User: The target is an SRPBCC family protein from Planctomycetota.

Target: MKFVSGNIEVYRDMHVSCETVWNVITDTKRWIEWGPSIIAVDCKDRYIRKGVRGRVQTALGLWVHYEITGFDEGRYWSWRIFGIHATGHRIEQQEGDKCRLIFEMPLFAAPYAVVCKTALKRIAQIVEKRDIL

Starting binder: NIFSILAAPALASPIARDLYRRALRAARDGDLEEYVRLMELLVAYSPDPDDVTIFVVFITKDGETRRYKIKQLARLFQ

Predicted starting complex, target first:
Amino acid sequence: MKFVSGNIEVYRDMHVSCETVWNVITDTKRWIEWGPSIIAVDCKDRYIRKGVRGRVQTALGLWVHYEITGFDEGRYWSWRIFGIHATGHRIEQQEGDKCRLIFEMPLFAAPYAVVCKTALKRIAQIVEKRDIL
Amino acid sequence: NIFSILAAPALASPIARDLYRRALRAARDGDLEEYVRLMELLVAYSPDPDDVTIFVVFITKDGETRRYKIKQLARLFQ
């Protein structure tokens, strides 16, 4: 069967409010805590909004520029990295006071979906305040 | 591409790199079933837990949306 376009969605439900998750993923000071591909951030704005620019240092040591291109407060943000549309990040309220955090990416980003599994685990650990030994 | 750099932690294995190259060809060719198969294999090389859900969402030539949950195969040698 043939297709013309597609996306990958990687998500995890977390036992916290969506506000708590949103505050973590929009805080550039915290990106190094959960982004396995990010070892440093150079951004003069602590919290992102549409049009915020900065640089991230990748796990390979390269600095790349980013721009926040989509931003819907409390619901969604997306970015371009080195001029290329990268990931989208969406939150959805779930039953039982859970928050679903969804990372969206293009099909050519397939191995990054694997990295995002780790990112979602780390975010869950941060926001659920688990002591994991 | 930038995702090859960002995905470096997941591309340490020569097998994972081969699966990725083949998945890119399937995507370029628009081959839905092959892409899903290769994505399932690529995910199986992840050491991460299975409490994360992965979907691939396709739009066909007829304009239909098709959703595929990526099976996280049990690791037989854990």

Model: All structures and binding effects here are computed predictions, not experimental findings.

User: Binder Asp29 hydrogen-bonds through its backbone to target Lys2, and binder Leu32 pairs backbones with target Met1 and touches Met1 and Phe3. Does the Asp29His, Leu32Pro mutant hold on more tightly?

Model: Seemingly not; its predicted grip stays similar, so the starting binder remains the reference. His29 loses steady contact, and Pro32, lacking an amide hydrogen, keeps only target Phe3. These N-terminal bonds appear dispensable.

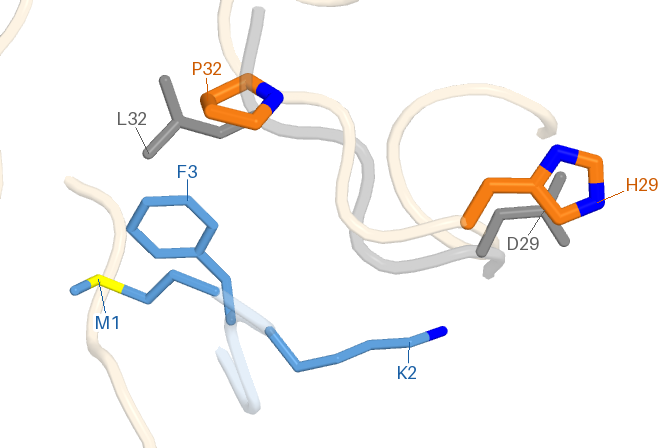
Leu32Pro and Asp29His near target Met1, Lys2 and Phe3, with old side chains gray, new ones orange and target residues blue. Only one of the repeated predictions is pictured each time, with dashes for its possible hydrogen bonds; the text goes by what most predictions agree on, which may be fewer bonds.

User: Do Tyr20Trp and Phe55His push affinity up or down? Tyr20 bonds to target Phe108's backbone and touches Pro111; Phe55 pairs backbones with target Glu9 and rests against Tyr11.

Model: Up, in the prediction, making this the reference. Both keep the same partners, so the contacts leave the gain unexplained.

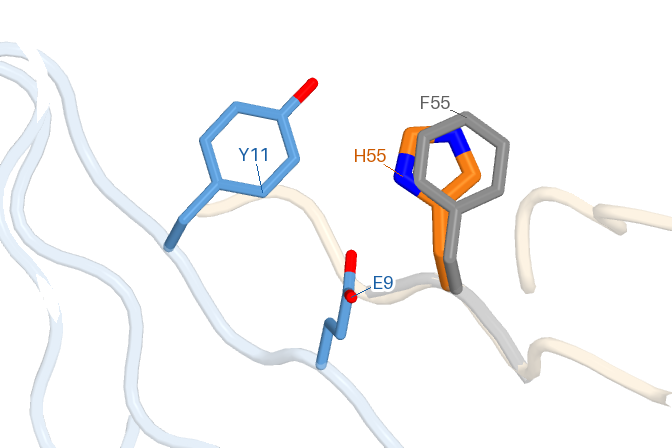
Phe55His beside target Glu9 and Tyr11.

User: Val43 grazes target Val114 and Lys117, and Gln72 hydrogen-bonds to that lysine. What consequence do Val43Ser and Gln72Glu have?

Model: Predicted binding becomes much weaker. Ser43 only brushes Lys117, and Glu72 forms no lasting contact despite its complementary charge. Either lost interaction could matter.

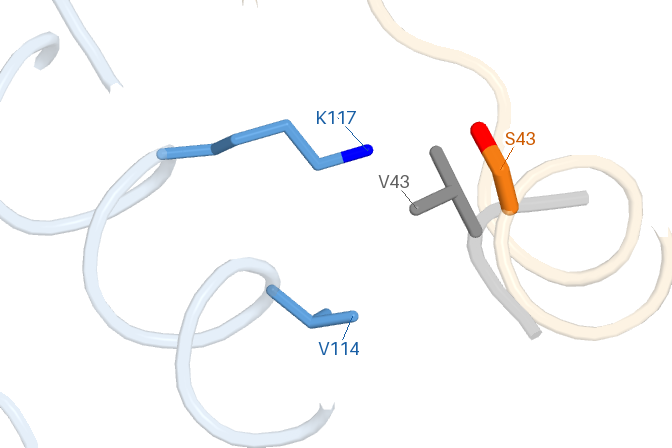
Val43Ser near target Val114 and Lys117.

User: Ala7 sits against target Pro111 and Tyr112, and Leu24 against Phe108. Do Ala7Leu and Leu24Ile tighten the hold?

Model: Seemingly not; the modelled grip loosens greatly. Ile24 retains Phe108, but Leu7 loses its partners and binder Ala10 leaves target Pro111 and Val114. Leucine may be too bulky here.

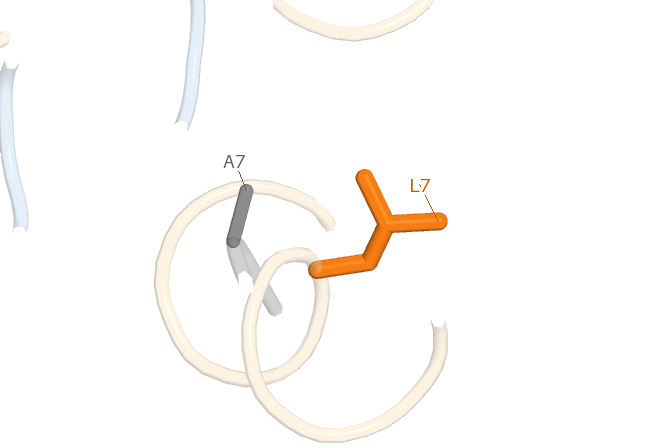
Ala7Leu, with the old binder laid onto the new pose and no target residue close enough to draw.

User: Val52 contacts target Arg12, Lys117 and Leu120, and Phe58 contacts target Phe3. Which way do Val52Asp and Phe58Tyr move affinity?

Model: Down, as computed. Tyr58 keeps Phe3, while Asp52 finds no steady partner, plausibly giving up nonpolar packing without compensation.

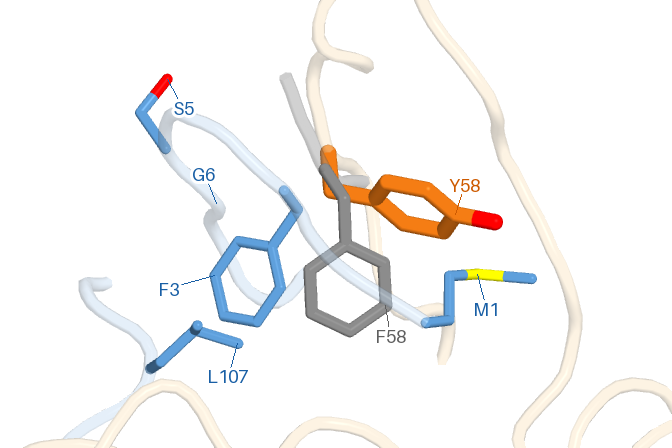
Phe58Tyr among target Met1, Phe3, Ser5, Gly6 and Leu107.

User: What follows from Asp29Val, Tyr35Trp and Ile59Trp? Asp29 bonds to target Lys2, Tyr35 touches Leu107 and bonds to its backbone, and Ile59 pairs with target Val4 and Ser5, packing against Val4.

Model: Expected binding becomes far weaker. Val29 loses Lys2, Trp35 adds target Ile8 and Ala110, and Trp59 stays paired but shifts its packing to Ser5, Gly6 and Asn7. The large rings may strain the fit.

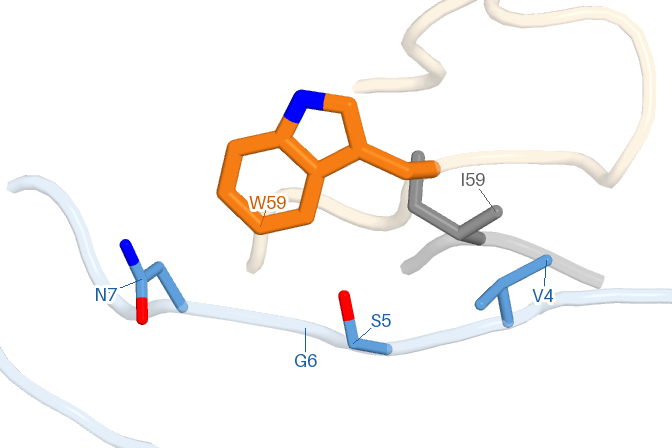
Ile59Trp along target Val4, Ser5, Gly6 and Asn7.

User: Asn1 skims target Phe108, while Leu6 touches Tyr112 and bonds through its backbone to Ser37. Does the Asn1Trp, Leu6Asn mutant grip harder?

Model: Seemingly not; predicted binding falls sharply, with no reliable placement of the binder. Losing leucine's hydrophobic contact could contribute, as could tryptophan's bulk.

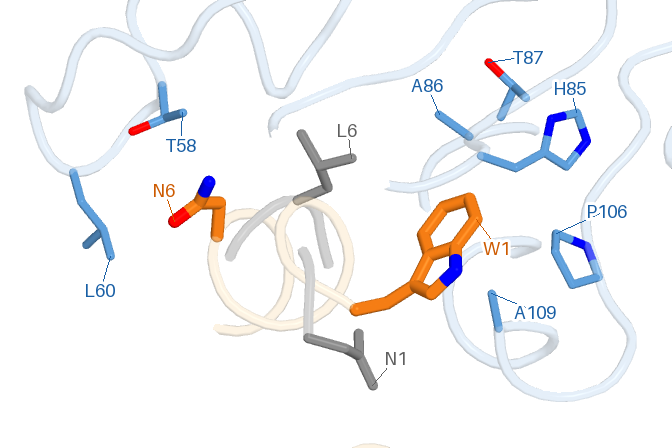
Leu6Asn and Asn1Trp with target Thr58, Leu60, His85, Ala86, Thr87, Pro106 and Ala109.

User: Does Asn1Trp with Val56Trp raise or lower affinity? Asn1 skims target Phe108, and Val56 lightly meets Asn7, Ile8 and Leu107.

Model: It lowers predicted affinity greatly. Trp1 has no stable partner, Trp56 meets target Ile8, and binder Trp20 loses its bond to Phe108. Added bulk may displace neighboring contacts.

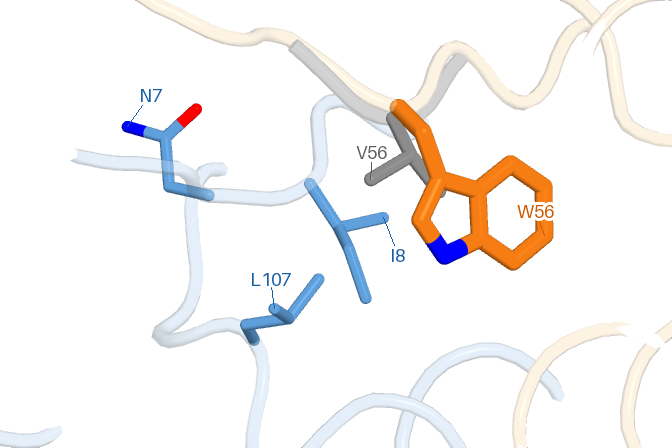
Val56Trp beside target Asn7, Ile8 and Leu107.

User: What do Asn1Phe and Val52Met do, replacing the light touch on target Phe108 and the packing against Arg12, Lys117 and Leu120?

Model: Computed binding becomes much weaker, and the binder's position is uncertain. Every aromatic tried at position 1 accompanies a large loss, though always alongside another edit.

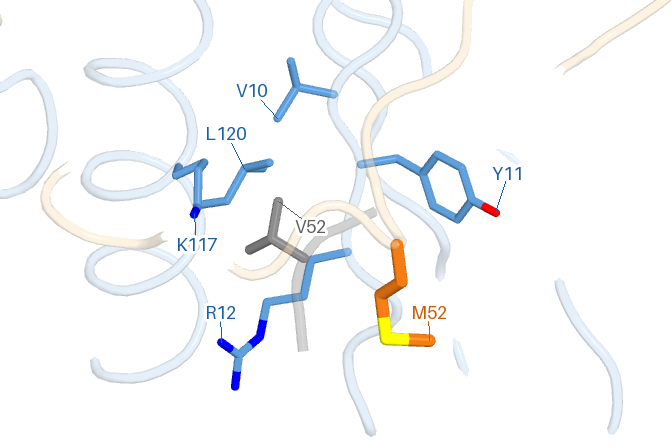
Val52Met, laid onto the earlier design's pose, near target Val10, Tyr11, Arg12, Lys117 and Leu120.

User: His55 pairs with target Glu9 and touches Tyr11; Val57 pairs with Asn7 and touches Glu9. Do His55Leu and Val57Asn give a tighter hold?

Model: Seemingly yes, by prediction, and this becomes the reference. Leu55 preserves its contacts, while Asn57 adds hydrogen bonds to Asn7 and Glu9. An amide likely suits these polar neighbors, although Leu55 may contribute.

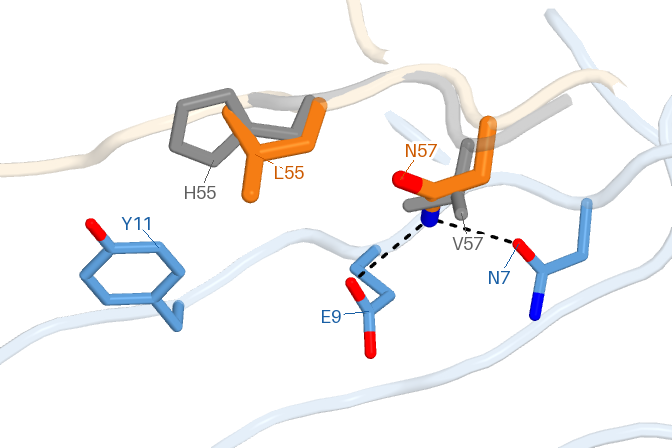
Val57Asn and His55Leu opposite target Asn7, Glu9 and Tyr11.

User: Ala7 contacts target Pro111 and Tyr112, and Thr53 pairs with and leans against Tyr11. Do Ala7Val and Thr53Lys send affinity up or down?

Model: Far down, in the model. Both retain their partners, but binder Pro9 loses target Val115 and binder Ala10 loses Pro111. As with leucine, extra bulk at position 7 may pry the helix away.

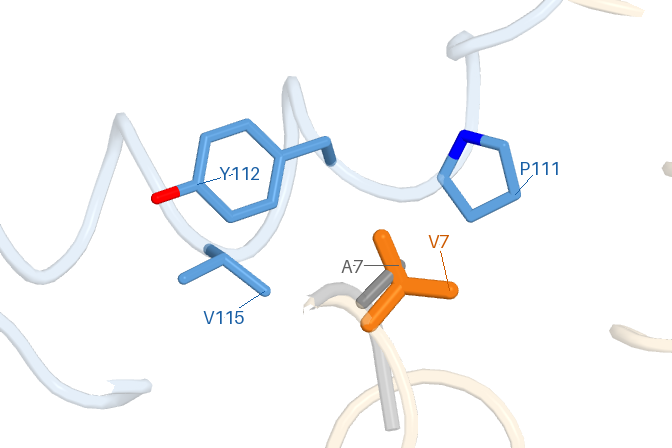
Ala7Val near target Pro111, Tyr112 and Val115.

User: Binder Phe3 nestles among target Ala86, Pro106, Phe108, Ala109 and Tyr112; Ala27 grazes target Phe3; Thr53 pairs with Tyr11. What is the effect of Phe3Trp, Ala27Ile and Thr53Val?

Model: Predicted binding becomes stronger, giving a new reference. Trp3 additionally reaches target Thr87, Ile27 packs against target Phe3, Leu107 and Phe108, and Val53 keeps Tyr11. Fuller hydrophobic packing probably helps, though no edit is isolated.

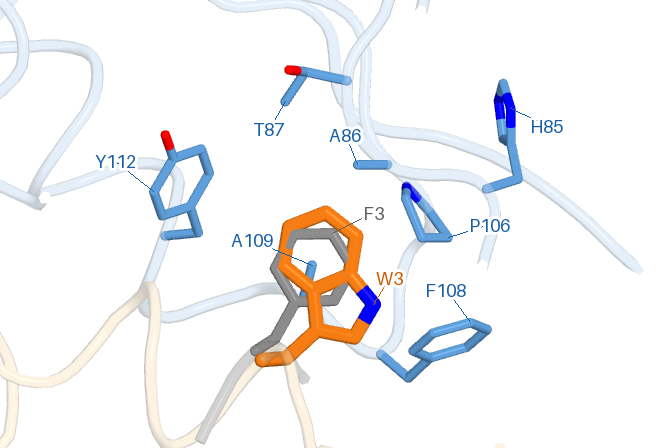
Phe3Trp among target His85, Ala86, Thr87, Pro106, Phe108, Ala109 and Tyr112.

User: Ile54 touches target Val10 and Lys117, Leu55 meets Glu9 and Tyr11, and Val56 brushes Asn7, Ile8 and Leu107. Do Ile54His, Leu55Asn and Val56Trp strengthen the grip?

Model: Seemingly not; the computed grip loosens sharply. Trp56 presses against Ile8 and Leu107, but His54 loses Lys117 and Asn55 loses Tyr11. Backbone pairing with Glu9 survives, suggesting side-chain fit matters too.

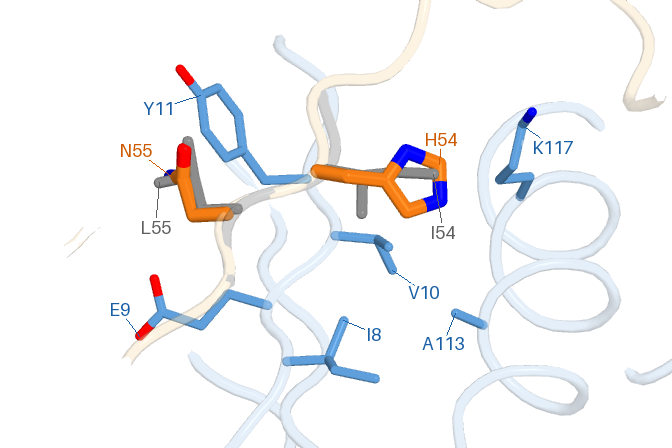
Ile54His and Leu55Asn with target Ile8, Glu9, Val10, Tyr11, Ala113 and Lys117.

User: Where do Val52Trp, Asn57Tyr and Ile59Ser take affinity? Val52 contacts target Arg12, Lys117 and Leu120, Asn57 bonds to Asn7 and Glu9, and Ile59 covers Val4.

Model: Steeply down, as predicted. Trp52 keeps only Lys117, Tyr57 bonds to Glu9 but drops the extra Asn7 bond, and Ser59 no longer covers Val4. The backbones remain paired, so poorer side-chain fit is again plausible.

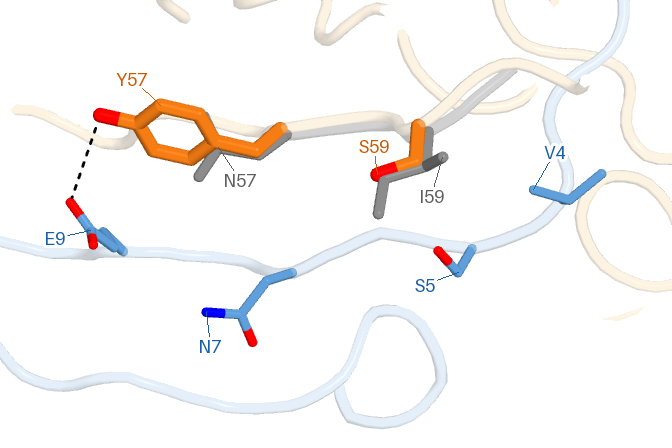
Asn57Tyr and Ile59Ser along target Val4, Ser5, Asn7 and Glu9.

User: Val53 and Leu55 both touch target Tyr11, pairing backbones with Tyr11 and Glu9 respectively. What comes of Val53Thr and Leu55Tyr?

Model: Little; modelled binding is about unchanged, and the reference stays. The contacts persist, suggesting both positions accept alternatives that still cover Tyr11.

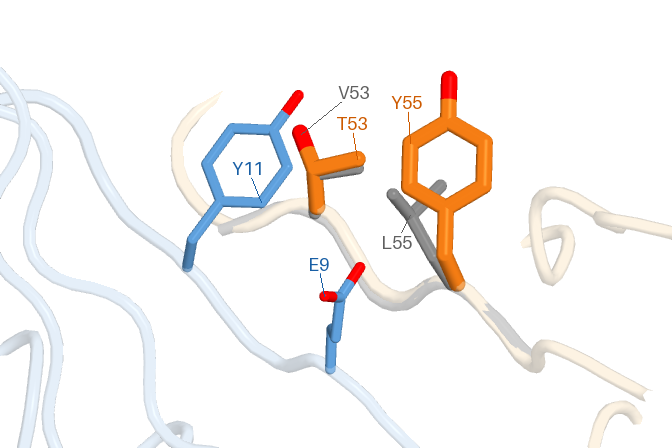
Leu55Tyr and Val53Thr beside target Glu9 and Tyr11.

User: Ile5 touches target Thr58, Leu60 and Leu62; Val52 touches Arg12, Lys117 and Leu120; Phe58 touches target Phe3 and Leu107. Does the Ile5Val, Val52Asp, Phe58Tyr mutant hold tighter?

Model: Seemingly not; the predicted grip stays similar. Val5 loses Leu62, and Tyr58 trades Leu107 for target Met1. Asp52 now forms a salt bridge with Lys117, perhaps supplying the compensation missing earlier.

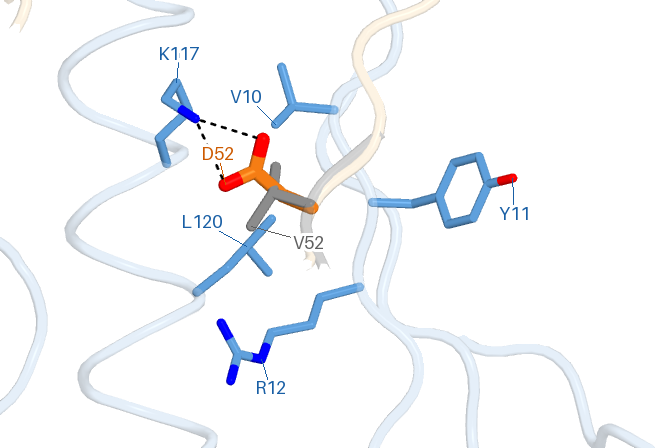
Val52Asp near target Val10, Tyr11, Arg12, Lys117 and Leu120.

User: Which design is best overall, and what does this target want?

Model: The reference carrying Phe3Trp, Tyr20Trp, Ala27Ile, Thr53Val, Phe55Leu and Val57Asn, predicted to bind far better than the starting binder: NIWSILAAPALASPIARDLWRRALRAIRDGDLEEYVRLMELLVAYSPDPDDVVILVNFITKDGETRRYKIKQLARLFQ

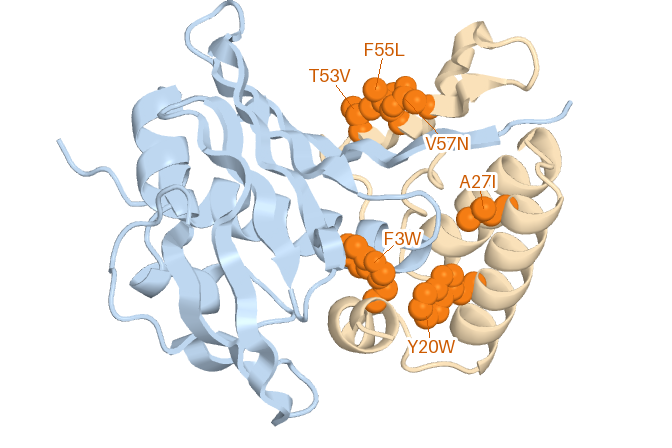
The final complex, target pale blue and binder pale orange, with side chains that differ from the start as orange spheres.

The predictions favor hydrophobic packing around target residues 106 to 112, using binder Trp3, Leu6, Trp20 and Ile27, with a small Ala7 against target Pro111 and Tyr112. They also favor a binder strand paired along target Val4 to Tyr11, with aliphatic Ile54 and Ile59, polar Asn57 facing target Asn7 and Glu9, and side chains at 53 and 55 that cover Tyr11. Binder position 52 suits valine, or possibly aspartate when it reaches target Lys117.

Since edits come in groups, the warnings are tentative: avoid aromatics at binder position 1, enlarging Ala7, tryptophan at 56 or 59, bulky residues at 52, and polar replacements for Leu6, Val43, Ile54 or Ile59.